Mutating a minibinder against an SRPBCC domain-containing protein

The starting design was a helical minibinder of 67 residues, set against an SRPBCC domain-containing protein from Bacteroidota. All structures and binding effects described here are model predictions, and experiments might show something different.

Target sequence: MSTNKVSKETPLIIVRQFDATKNVVFDAFTNPEAMAQWWGPADYPTTVVSMDFKPGGLFHYKMEANGKVMYGRFIYGQIQQPDMLEFTDSFSDENAGIIRAPFSATWPLEIFNQLTFTEEDGKTTITFSGYPVNATEEETETFSTAQAGIKQGFAGTFNQLDTFLKNK

Starting binder sequence: DDDDDEEDRIAMFRAAVAAAGGGLYVEDVFDDAVDRFREESGDIDSPEDWEELFFMILEIYEEREEQ

The two are predicted to dock like this:
């Protein structure tokens, strides 16, 4: 499908609209109770280990399957509430240290993400952009090959956000 | 039973792939990949088998976009 190399200059782009105002949509990213309800896949709900929503802060979370635990983390970058949010995403251990993904030796250790929020007529559009950082050529290639899967995964995650917003 | 151990490994693999890239997991894509792997290679055993399964998942996503 796409052989286009993902980089800061040509990032993965996902665009999704929600039937809610910008402040309401942004607020779903700002607290652990909200994040626990919508972040991640429906079959493996997120449990928040800790969440410090500020520049440089840590969001540490886990998913459980058959009694075994997988951790992930964000380190927040710039935050311009309610317009923009940045974070670097990684697999982590139980102490929030970066670890390599268990399914591929070439999955990037760190993925930088930026979300922008724009509102028109009471509806909010999120523009998500992402690219690997500090990545080898092989890691960039693996991420670039995964673009189709990442887009489909985020479609599912954003469907959960849409459901969360509707139940408000 | 060895089936229980494999089910645990598959469940952890699903969770890990799901955590990647904002929820990289779609159940029917995963099931298709497992079926293809078992048909071609048999049991999913070594770390190399799990990585091969991951790349089969990525291939199936690409196939869906090309159609």
């Amino acid at each position: 499908m796409s052989t286009n190399k993902v980089s800061k200059e040509t990032p993965l782009i996902i665009v999704r609209q929600f039937d809610a105002t910008k402040n309401v949509v942004f607020d779903a990213f700002t607290n652990p109770e909200a994040m626990a309800q919508w972040w991640g896949p429906a079959d493996y709900p997120t449990t928040v280990v800790s969440m410090d929503f500020k520049p440089g802060g840590l969001f540490h979370y886990k998913m459980e399957a058959n009694g075994k635990v997988m951790y992930g983390r964000f380190i927040y970058g710039q935050i311009q509430q309610p317009d923009m949010l940045e974070f670097t995403d990684s697999f982590s251990d139980e102490n929030a240290g970066i670890i390599r993904a268990p399914f591929s030796a070439t999955w990037p250790l760190e993925i930088f993400n930026q979300l922008t929020f724009t509102e028109e007529d009471g509806k909010t559009t999120i523009t998500f952009s992402g690219y690997p950082v500090n990545a080898t050529e092989e890691e960039t290639e693996t991420f670039s090959t995964a673009q189709a899967g990442i887009k489909q995964g985020f479609a599912g995650t954003f469907n959960q956000l849409d459901t969360f917003l509707k139940n408000k | 039973d060895d089936d229980d151990d494999e089910e645990d490994r598959i469940a952890m693999f699903r969770a890990a792939v799901a955590a990647a890239g904002g929820g990289l997991y779609v159940e029917d894509v995963f099931d298709d990949a497992v079926d293809r792997f078992r048909e071609e290679s048999g049991d999913i055993d070594s770390p190399e088998d799990w990585e091969e399964l991951f790349f089969m998942i990525l291939e199936i996503y690409e196939e869906r976009e090309e159609q």

The binder's first helix lay across the target's strands and loops, with Ala15 against target Tyr44 and with Phe13, Ala16 and Val17 gathered around target Phe103. In the following loop, binder Ala20, Gly22 and Leu24 met aromatic side chains and a helix of the target. The binder's third helix ran from Glu51 and Phe54, at the target loop spanning Phe103 to Trp107, to Leu58 and Tyr61 on that target helix. This design was the initial running best.

The first variant had glutamine in place of Glu51, and it was expected to bind less tightly. The glutamate had hydrogen-bonded to the target's Ser104 and to the backbone of Ala105, whereas the variant could not be placed on the target with confidence. Glutamine has a similar shape but no charge, so this loop may favor a carboxylate, which is a stronger hydrogen-bond acceptor.

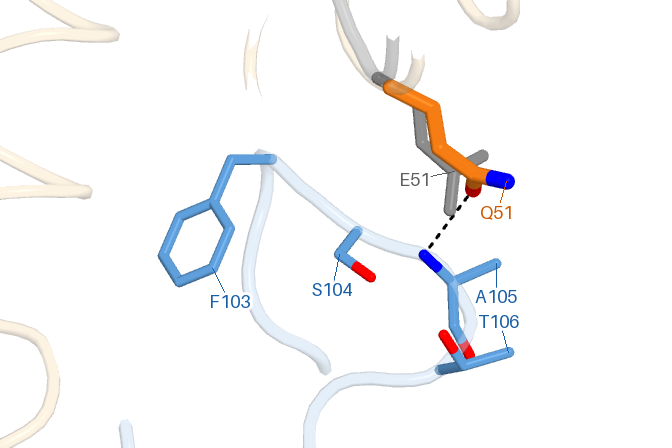
Glutamine in place of Glu51 beside target Phe103, Ser104 and Ala105, with the old side chain gray, the new one orange and target residues blue. Only one of the repeated predictions is pictured each time, with dashes for its possible hydrogen bonds; the discussion ignores those that don't recur across predictions.

With phenylalanine in place of Ala18, glutamine in place of Glu51 and phenylalanine in place of Glu65, predicted binding was weaker than for the running best. In the first helix, Phe18 reached the target's Trp39, Gly40 and Met63 and kept Pro41, but left Tyr44. In the third, Phe65 lay on target Gln152 instead of Ala148, and Gln51 only grazed its loop. Binder Gly22 also lost its backbone hydrogen bond to target Thr157. The new aromatic contacts may not have repaid the lost hydrogen bonds.

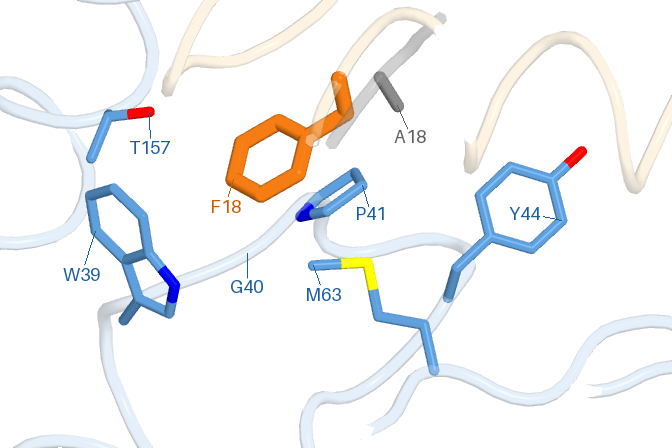
Phenylalanine in place of Ala18, with target Trp39, Gly40, Pro41, Tyr44 and Met63.

Aspartate in place of Val26 yielded a binder predicted to grip the target more firmly, and it became the running best. This loop valine had only brushed target Gln152, and the aspartate made no lasting contact. Next door, binder Tyr25 gained a hydrogen bond to target Asp43, while binder Met12 came off target Met70. The benefit was probably indirect, perhaps because aspartate suits the turn into the second helix and helps position its neighbor.

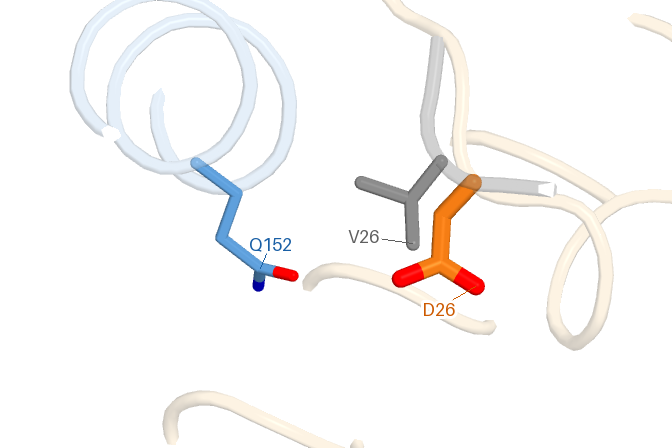
Aspartate in place of Val26, with target Gln152.

With leucine in place of Glu51, tryptophan in place of Phe54 and leucine in place of Phe55, the binder was expected to bind far less tightly. No reliable binding arrangement emerged. In the running best, Phe54 rested on the target's Phe103, Ser104 and Trp107, and Phe55 on Thr142. Leucine cannot make the glutamate's hydrogen bonds and tryptophan may be too bulky here, but the effects could not be separated.

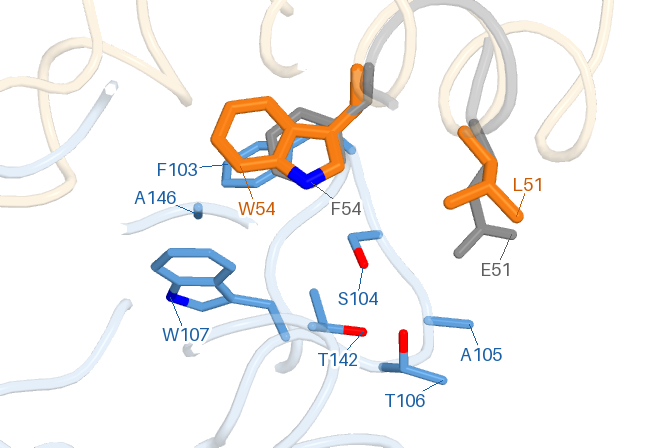
Tryptophan in place of Phe54 and leucine in place of Glu51, with target Phe103 through Trp107, Thr142 and Ala146.

With leucine in place of Ala20, modelled binding was weaker than for the running best. The leucine touched the same target aromatics as the alanine: Phe91, Phe103 and Trp107. Around it, binder Ala19 gained a backbone hydrogen bond to the target's Tyr61, but Gly22 lost its bond to target Thr157. A methyl group may already fill the space, so that anything larger displaces the binder's loop.

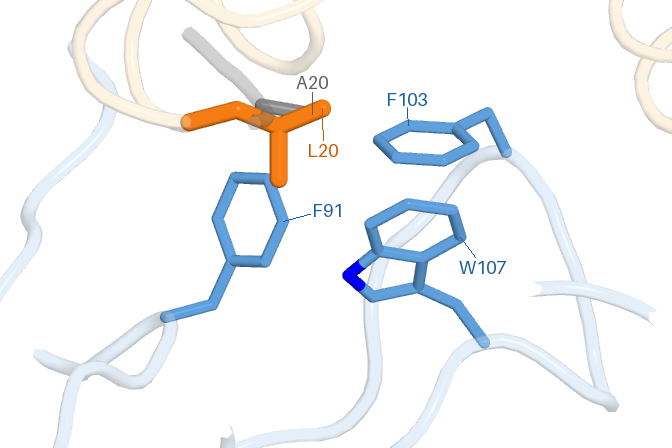
Leucine in place of Ala20, with target Phe91, Phe103 and Trp107.

Arginine in place of the binder's Tyr61 yielded a design predicted to grip the target far less firmly. The tyrosine had covered Ala148, Gly149 and Gln152 on the target helix, and the variant's position was left uncertain. Alanine and glycine leave a shallow surface on a helix, which a flat ring probably covers better than a flexible, charged chain.

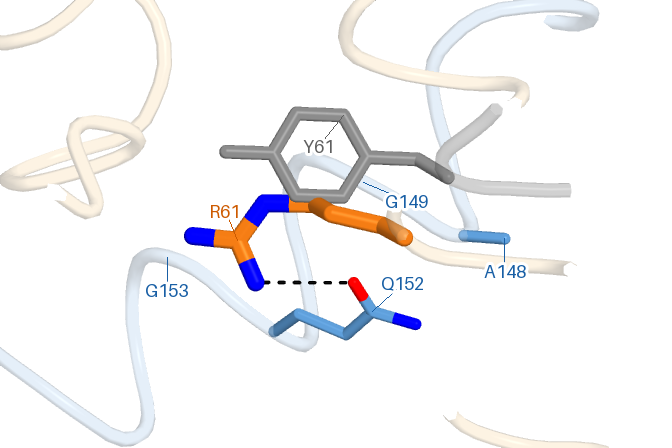
Arginine in place of binder Tyr61, with target Ala148, Gly149, Gln152 and Gly153.

With glutamine in place of Met12, aspartate in place of Glu51 and glutamate in place of Tyr61, the binder was expected to bind much less tightly. It had no dependable placement on the target. Met12 had leaned on target Lys68, and the binder's Tyr61 was again exchanged for a charged residue. Aspartate kept the charge at position 51 but may have been too short for the target loop, although this combination could not establish that.

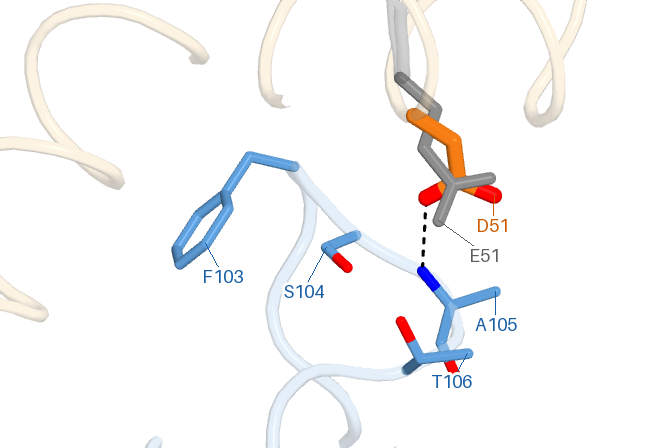
Aspartate in place of Glu51, with target Phe103, Ser104, Ala105 and Thr106.

With valine in place of Ala11, leucine in place of Phe54 and glutamine in place of Phe55, predicted binding was far weaker than for the running best. Ala11 had hardly met target Asn66, whereas the phenylalanines had packed against the target's Phe103, Trp107 and Thr142. The variant gave no trustworthy complex. Losing both rings is a plausible cause, though valine, which is poorly suited to helices, could have contributed.

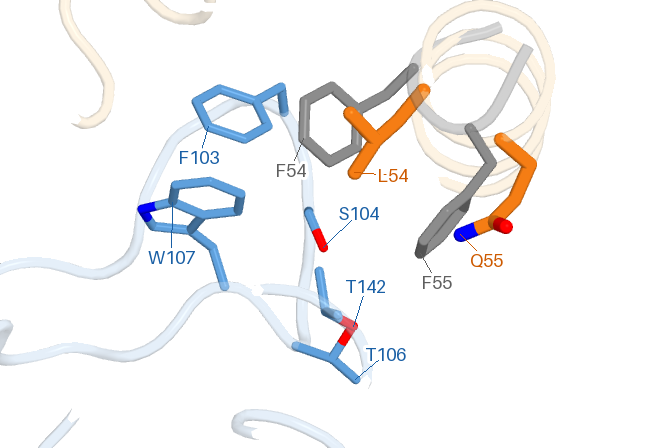
Leucine in place of Phe54 and glutamine in place of Phe55, with target Phe103, Ser104, Trp107 and Thr142.

Valine in place of Glu66 yielded a binder predicted to grip the target about as firmly as the running best, and it was not carried forward. The glutamate, at the end of the third helix, had touched target Met1, while the valine had no consistent partner. Binder Asp8 gained a hydrogen bond to target Asn66. The contact between the chain ends seemed to matter little.

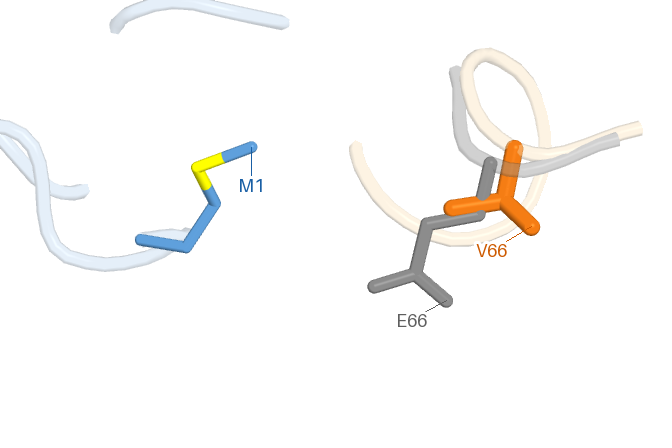
Valine in place of Glu66, with target Met1.

With glutamine in place of Glu51, now alongside Asp26, the binder was expected to bind far less tightly. The glutamine merely skimmed the target's Phe103 and Ala105, and the hydrogen bonds to Ser104 and the Ala105 backbone were gone. This mutation alone had now lowered predicted binding in both backgrounds, supporting a preference for the carboxylate.

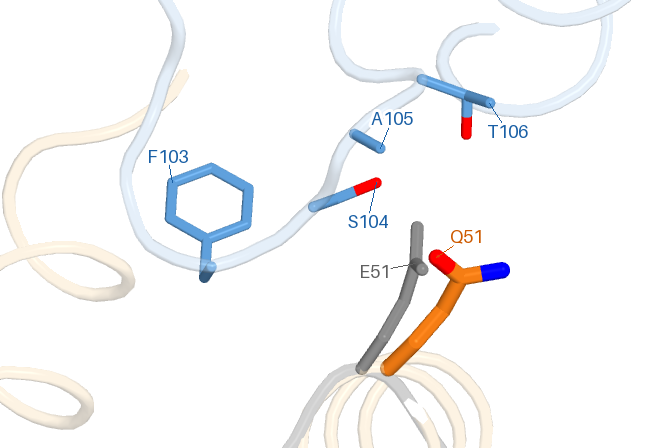
Glutamine in place of Glu51, with target Phe103 through Thr106.

With alanine in place of Gly22, computed binding was much weaker than for the running best. The alanine kept the backbone hydrogen bond to target Thr157 and added packing on Phe154, and the binder's Tyr61 and Arg64 gained contacts with target Gln152. However, binder Tyr25 lost its hydrogen bond to target Asp43, and Glu51 lost its bond to the Ala105 backbone. Glycine permits tight approaches and unusual backbone angles, so even a methyl group may have shifted how the binder sat.

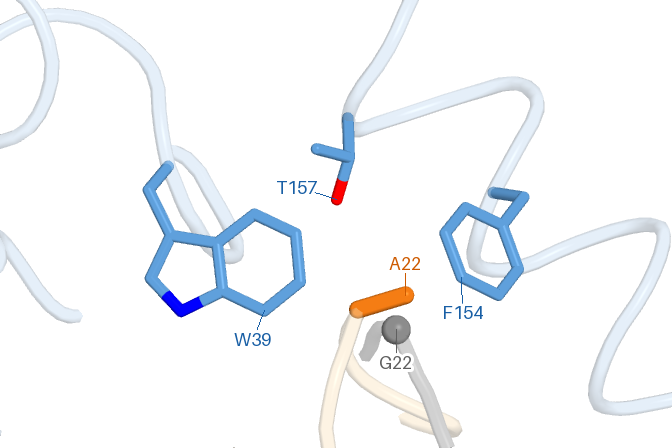
Alanine in place of Gly22, with target Trp39, Phe154 and Thr157.

Histidine in place of Phe54 yielded a binder predicted to grip the target far less firmly. The phenylalanine had nestled against the target's Phe103, Ser104 and Trp107, and with histidine no convincing fit was found. Histidine is also a flat ring, but smaller and more polar, which suggests that this site needs a well-fitted hydrophobic one.

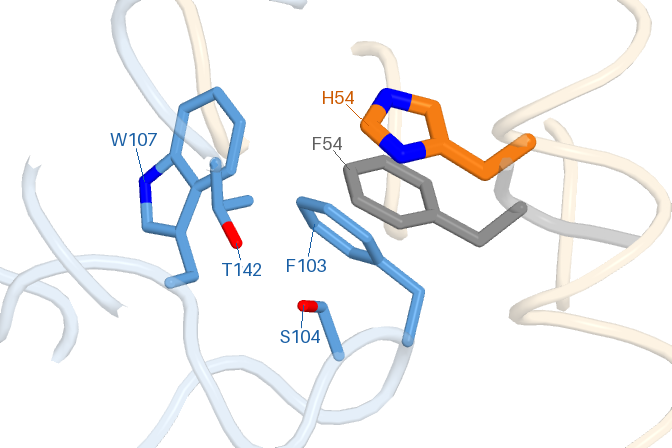
Histidine in place of Phe54, with target Phe103, Ser104, Trp107 and Thr142.

With threonine in place of Ala11, phenylalanine in place of Tyr25 and leucine in place of Arg64, the binder was expected to bind less tightly. Thr11 packed on the target's Tyr44 and Asn66, while Leu64 gave up a faint contact with Gln152. Tyr25 had hydrogen-bonded to target Asp43 and lain against Tyr44, but phenylalanine, lacking the hydroxyl, held neither. Binder Arg14 picked up polar contacts with both, yet Leu24 slipped off target Trp107 and Gly149. A loosened binder loop is one possible explanation.

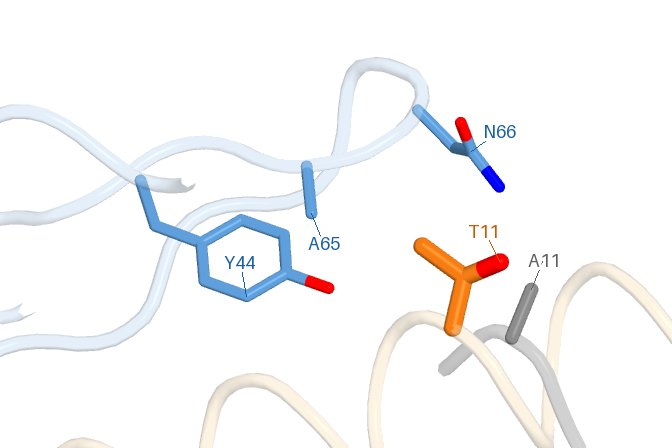
Threonine in place of Ala11, with target Tyr44, Ala65 and Asn66.

With leucine in place of Ala15, phenylalanine in place of Leu24 and alanine in place of Glu66, predicted binding was far stronger, and this variant became the running best. Ala15 had reached only target Tyr44, whereas leucine also met Met63, Lys68, Val69 and Met70, apparently filling a largely hydrophobic gap. Phe24 kept the target's Trp107, Gly149 and Ile150 and added Ala146, while Ala66 let go of Met1. Binder Ala19 gained target Met70, although Ala20 left Trp107 and Tyr25 lost its hydrogen bond to Asp43. Leu15 gained the most packing, but no mutation in the set was tried alone.

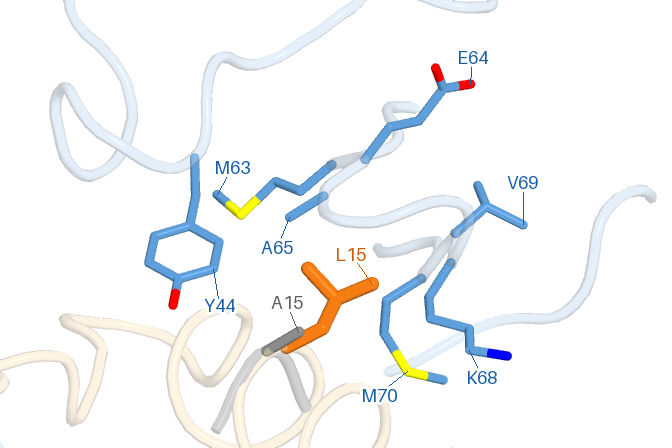
Leucine in place of Ala15, with target Tyr44, Met63, Lys68, Val69 and Met70.

Glutamate in place of Ala11, leucine in place of Phe24 and methionine in place of Trp50 yielded a binder predicted to grip about as firmly as the running best, which was retained. Glu11 hydrogen-bonded to target Asn66, Leu24 gave up target Ala146, and position 50 remained only marginally in touch with target Phe103. Either hydrophobic residue therefore seemed acceptable at position 24, unless the other mutations masked a loss.

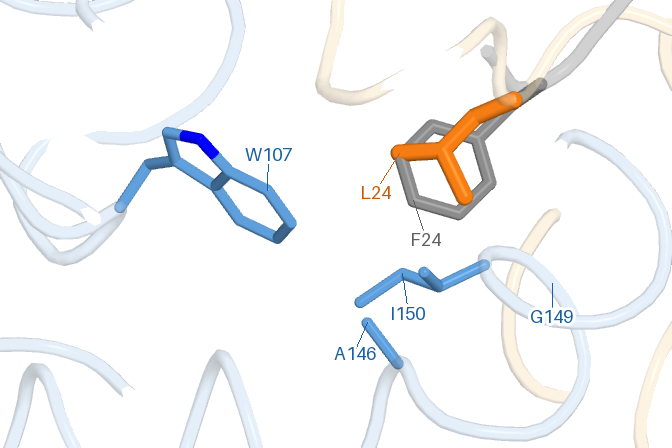
Leucine in place of Phe24, with target Trp107, Ala146, Gly149 and Ile150.

With valine in place of Met12, serine in place of Gly22 and arginine in place of Ala66, the binder was expected to bind far less tightly. Val12 still touched target Lys68, and Arg66 found no stable partner. Gly22 had sat lightly against the target helix, whereas serine packed on Trp39 and made a backbone hydrogen bond to Thr157. Binder Phe24 lost target Ala146, and Glu27 came near the like-charged target Asp43. The result fitted the earlier sign that position 22 tolerates side chains poorly, without isolating it.

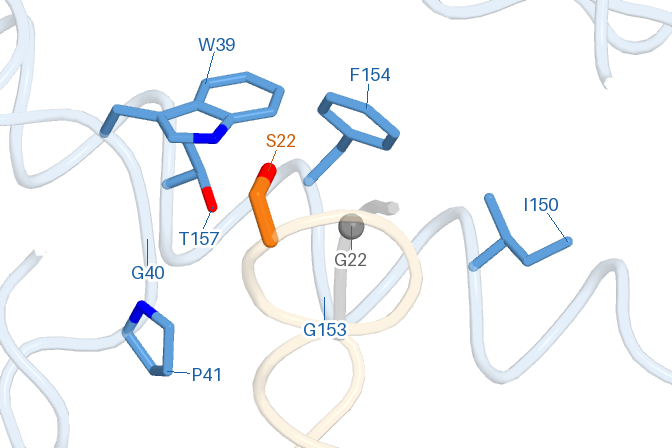
Serine in place of Gly22, with target Trp39, Ile150, Gly153, Phe154 and Thr157.

With valine in place of Leu15, valine in place of Ala20 and asparagine in place of Glu51, modelled binding was far weaker than for the running best. The shorter Val15 lost the target's Lys68 and Val69 while gaining Ala65, and Val20 added Trp107. Asn51 kept a hydrogen bond to target Ser104 but not to the Ala105 backbone. Binder Phe24 again left target Ala146, and Glu27 approached target Asp43. Reduced reach at positions 15 and 51 and crowding at 20 could each have contributed.

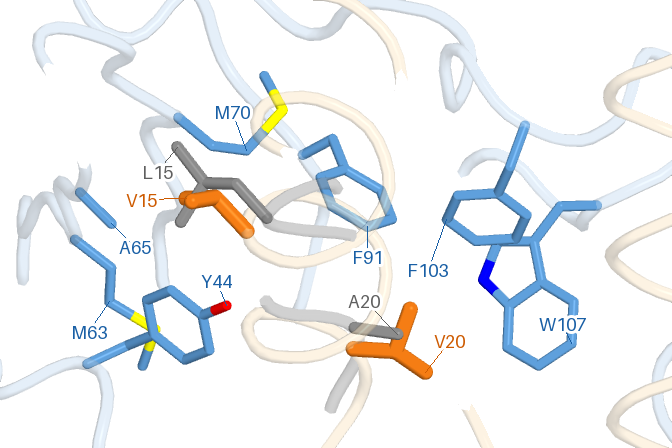
Valine in place of both Leu15 and Ala20, with target Tyr44, Met63, Met70, Phe91, Phe103 and Trp107.

The best design overall carried leucine in place of Ala15, phenylalanine in place of Leu24, aspartate in place of Val26 and alanine in place of Glu66. It was predicted to bind far more tightly than the starting design, with a confidently modelled interface.

Final binder sequence: DDDDDEEDRIAMFRLAVAAAGGGFYDEDVFDDAVDRFREESGDIDSPEDWEELFFMILEIYEEREAQ

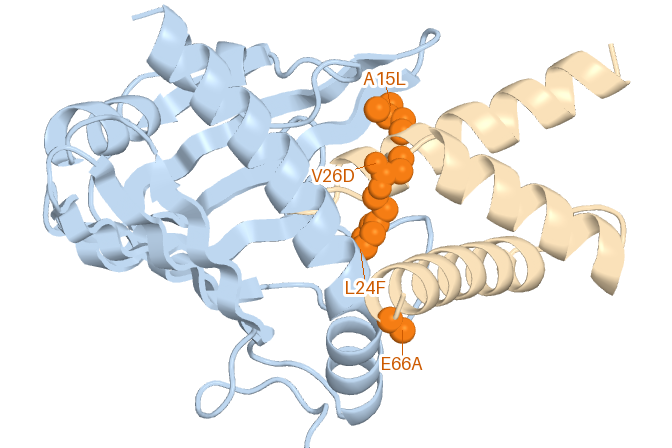
The final complex, with the target pale blue, the binder pale orange and the side chains that differ from the start as orange spheres.

Against this target, the predictions favored a mostly hydrophobic interface with a few well-placed polar groups. Binder position 15 appeared to suit a leucine reaching between the target's Tyr44, Met63 and Met70, and position 24 a phenylalanine or leucine against Trp107 and Ile150. The clearest preferences were for Phe54 against the target's Phe103 and Trp107, binder Tyr61 over Ala148 and Gly149, and Glu51 hydrogen-bonding to target Ser104 and the Ala105 backbone. In the binder's loop, the predictions favored alanine at 20, glycine at 22, aspartate at 26 and, less certainly, tyrosine at 25, whereas position 66 seemed permissive. They disfavored enlarging positions 20 or 22, replacing the rings at 54 or 61 with polar or charged groups, and neutralizing Glu51.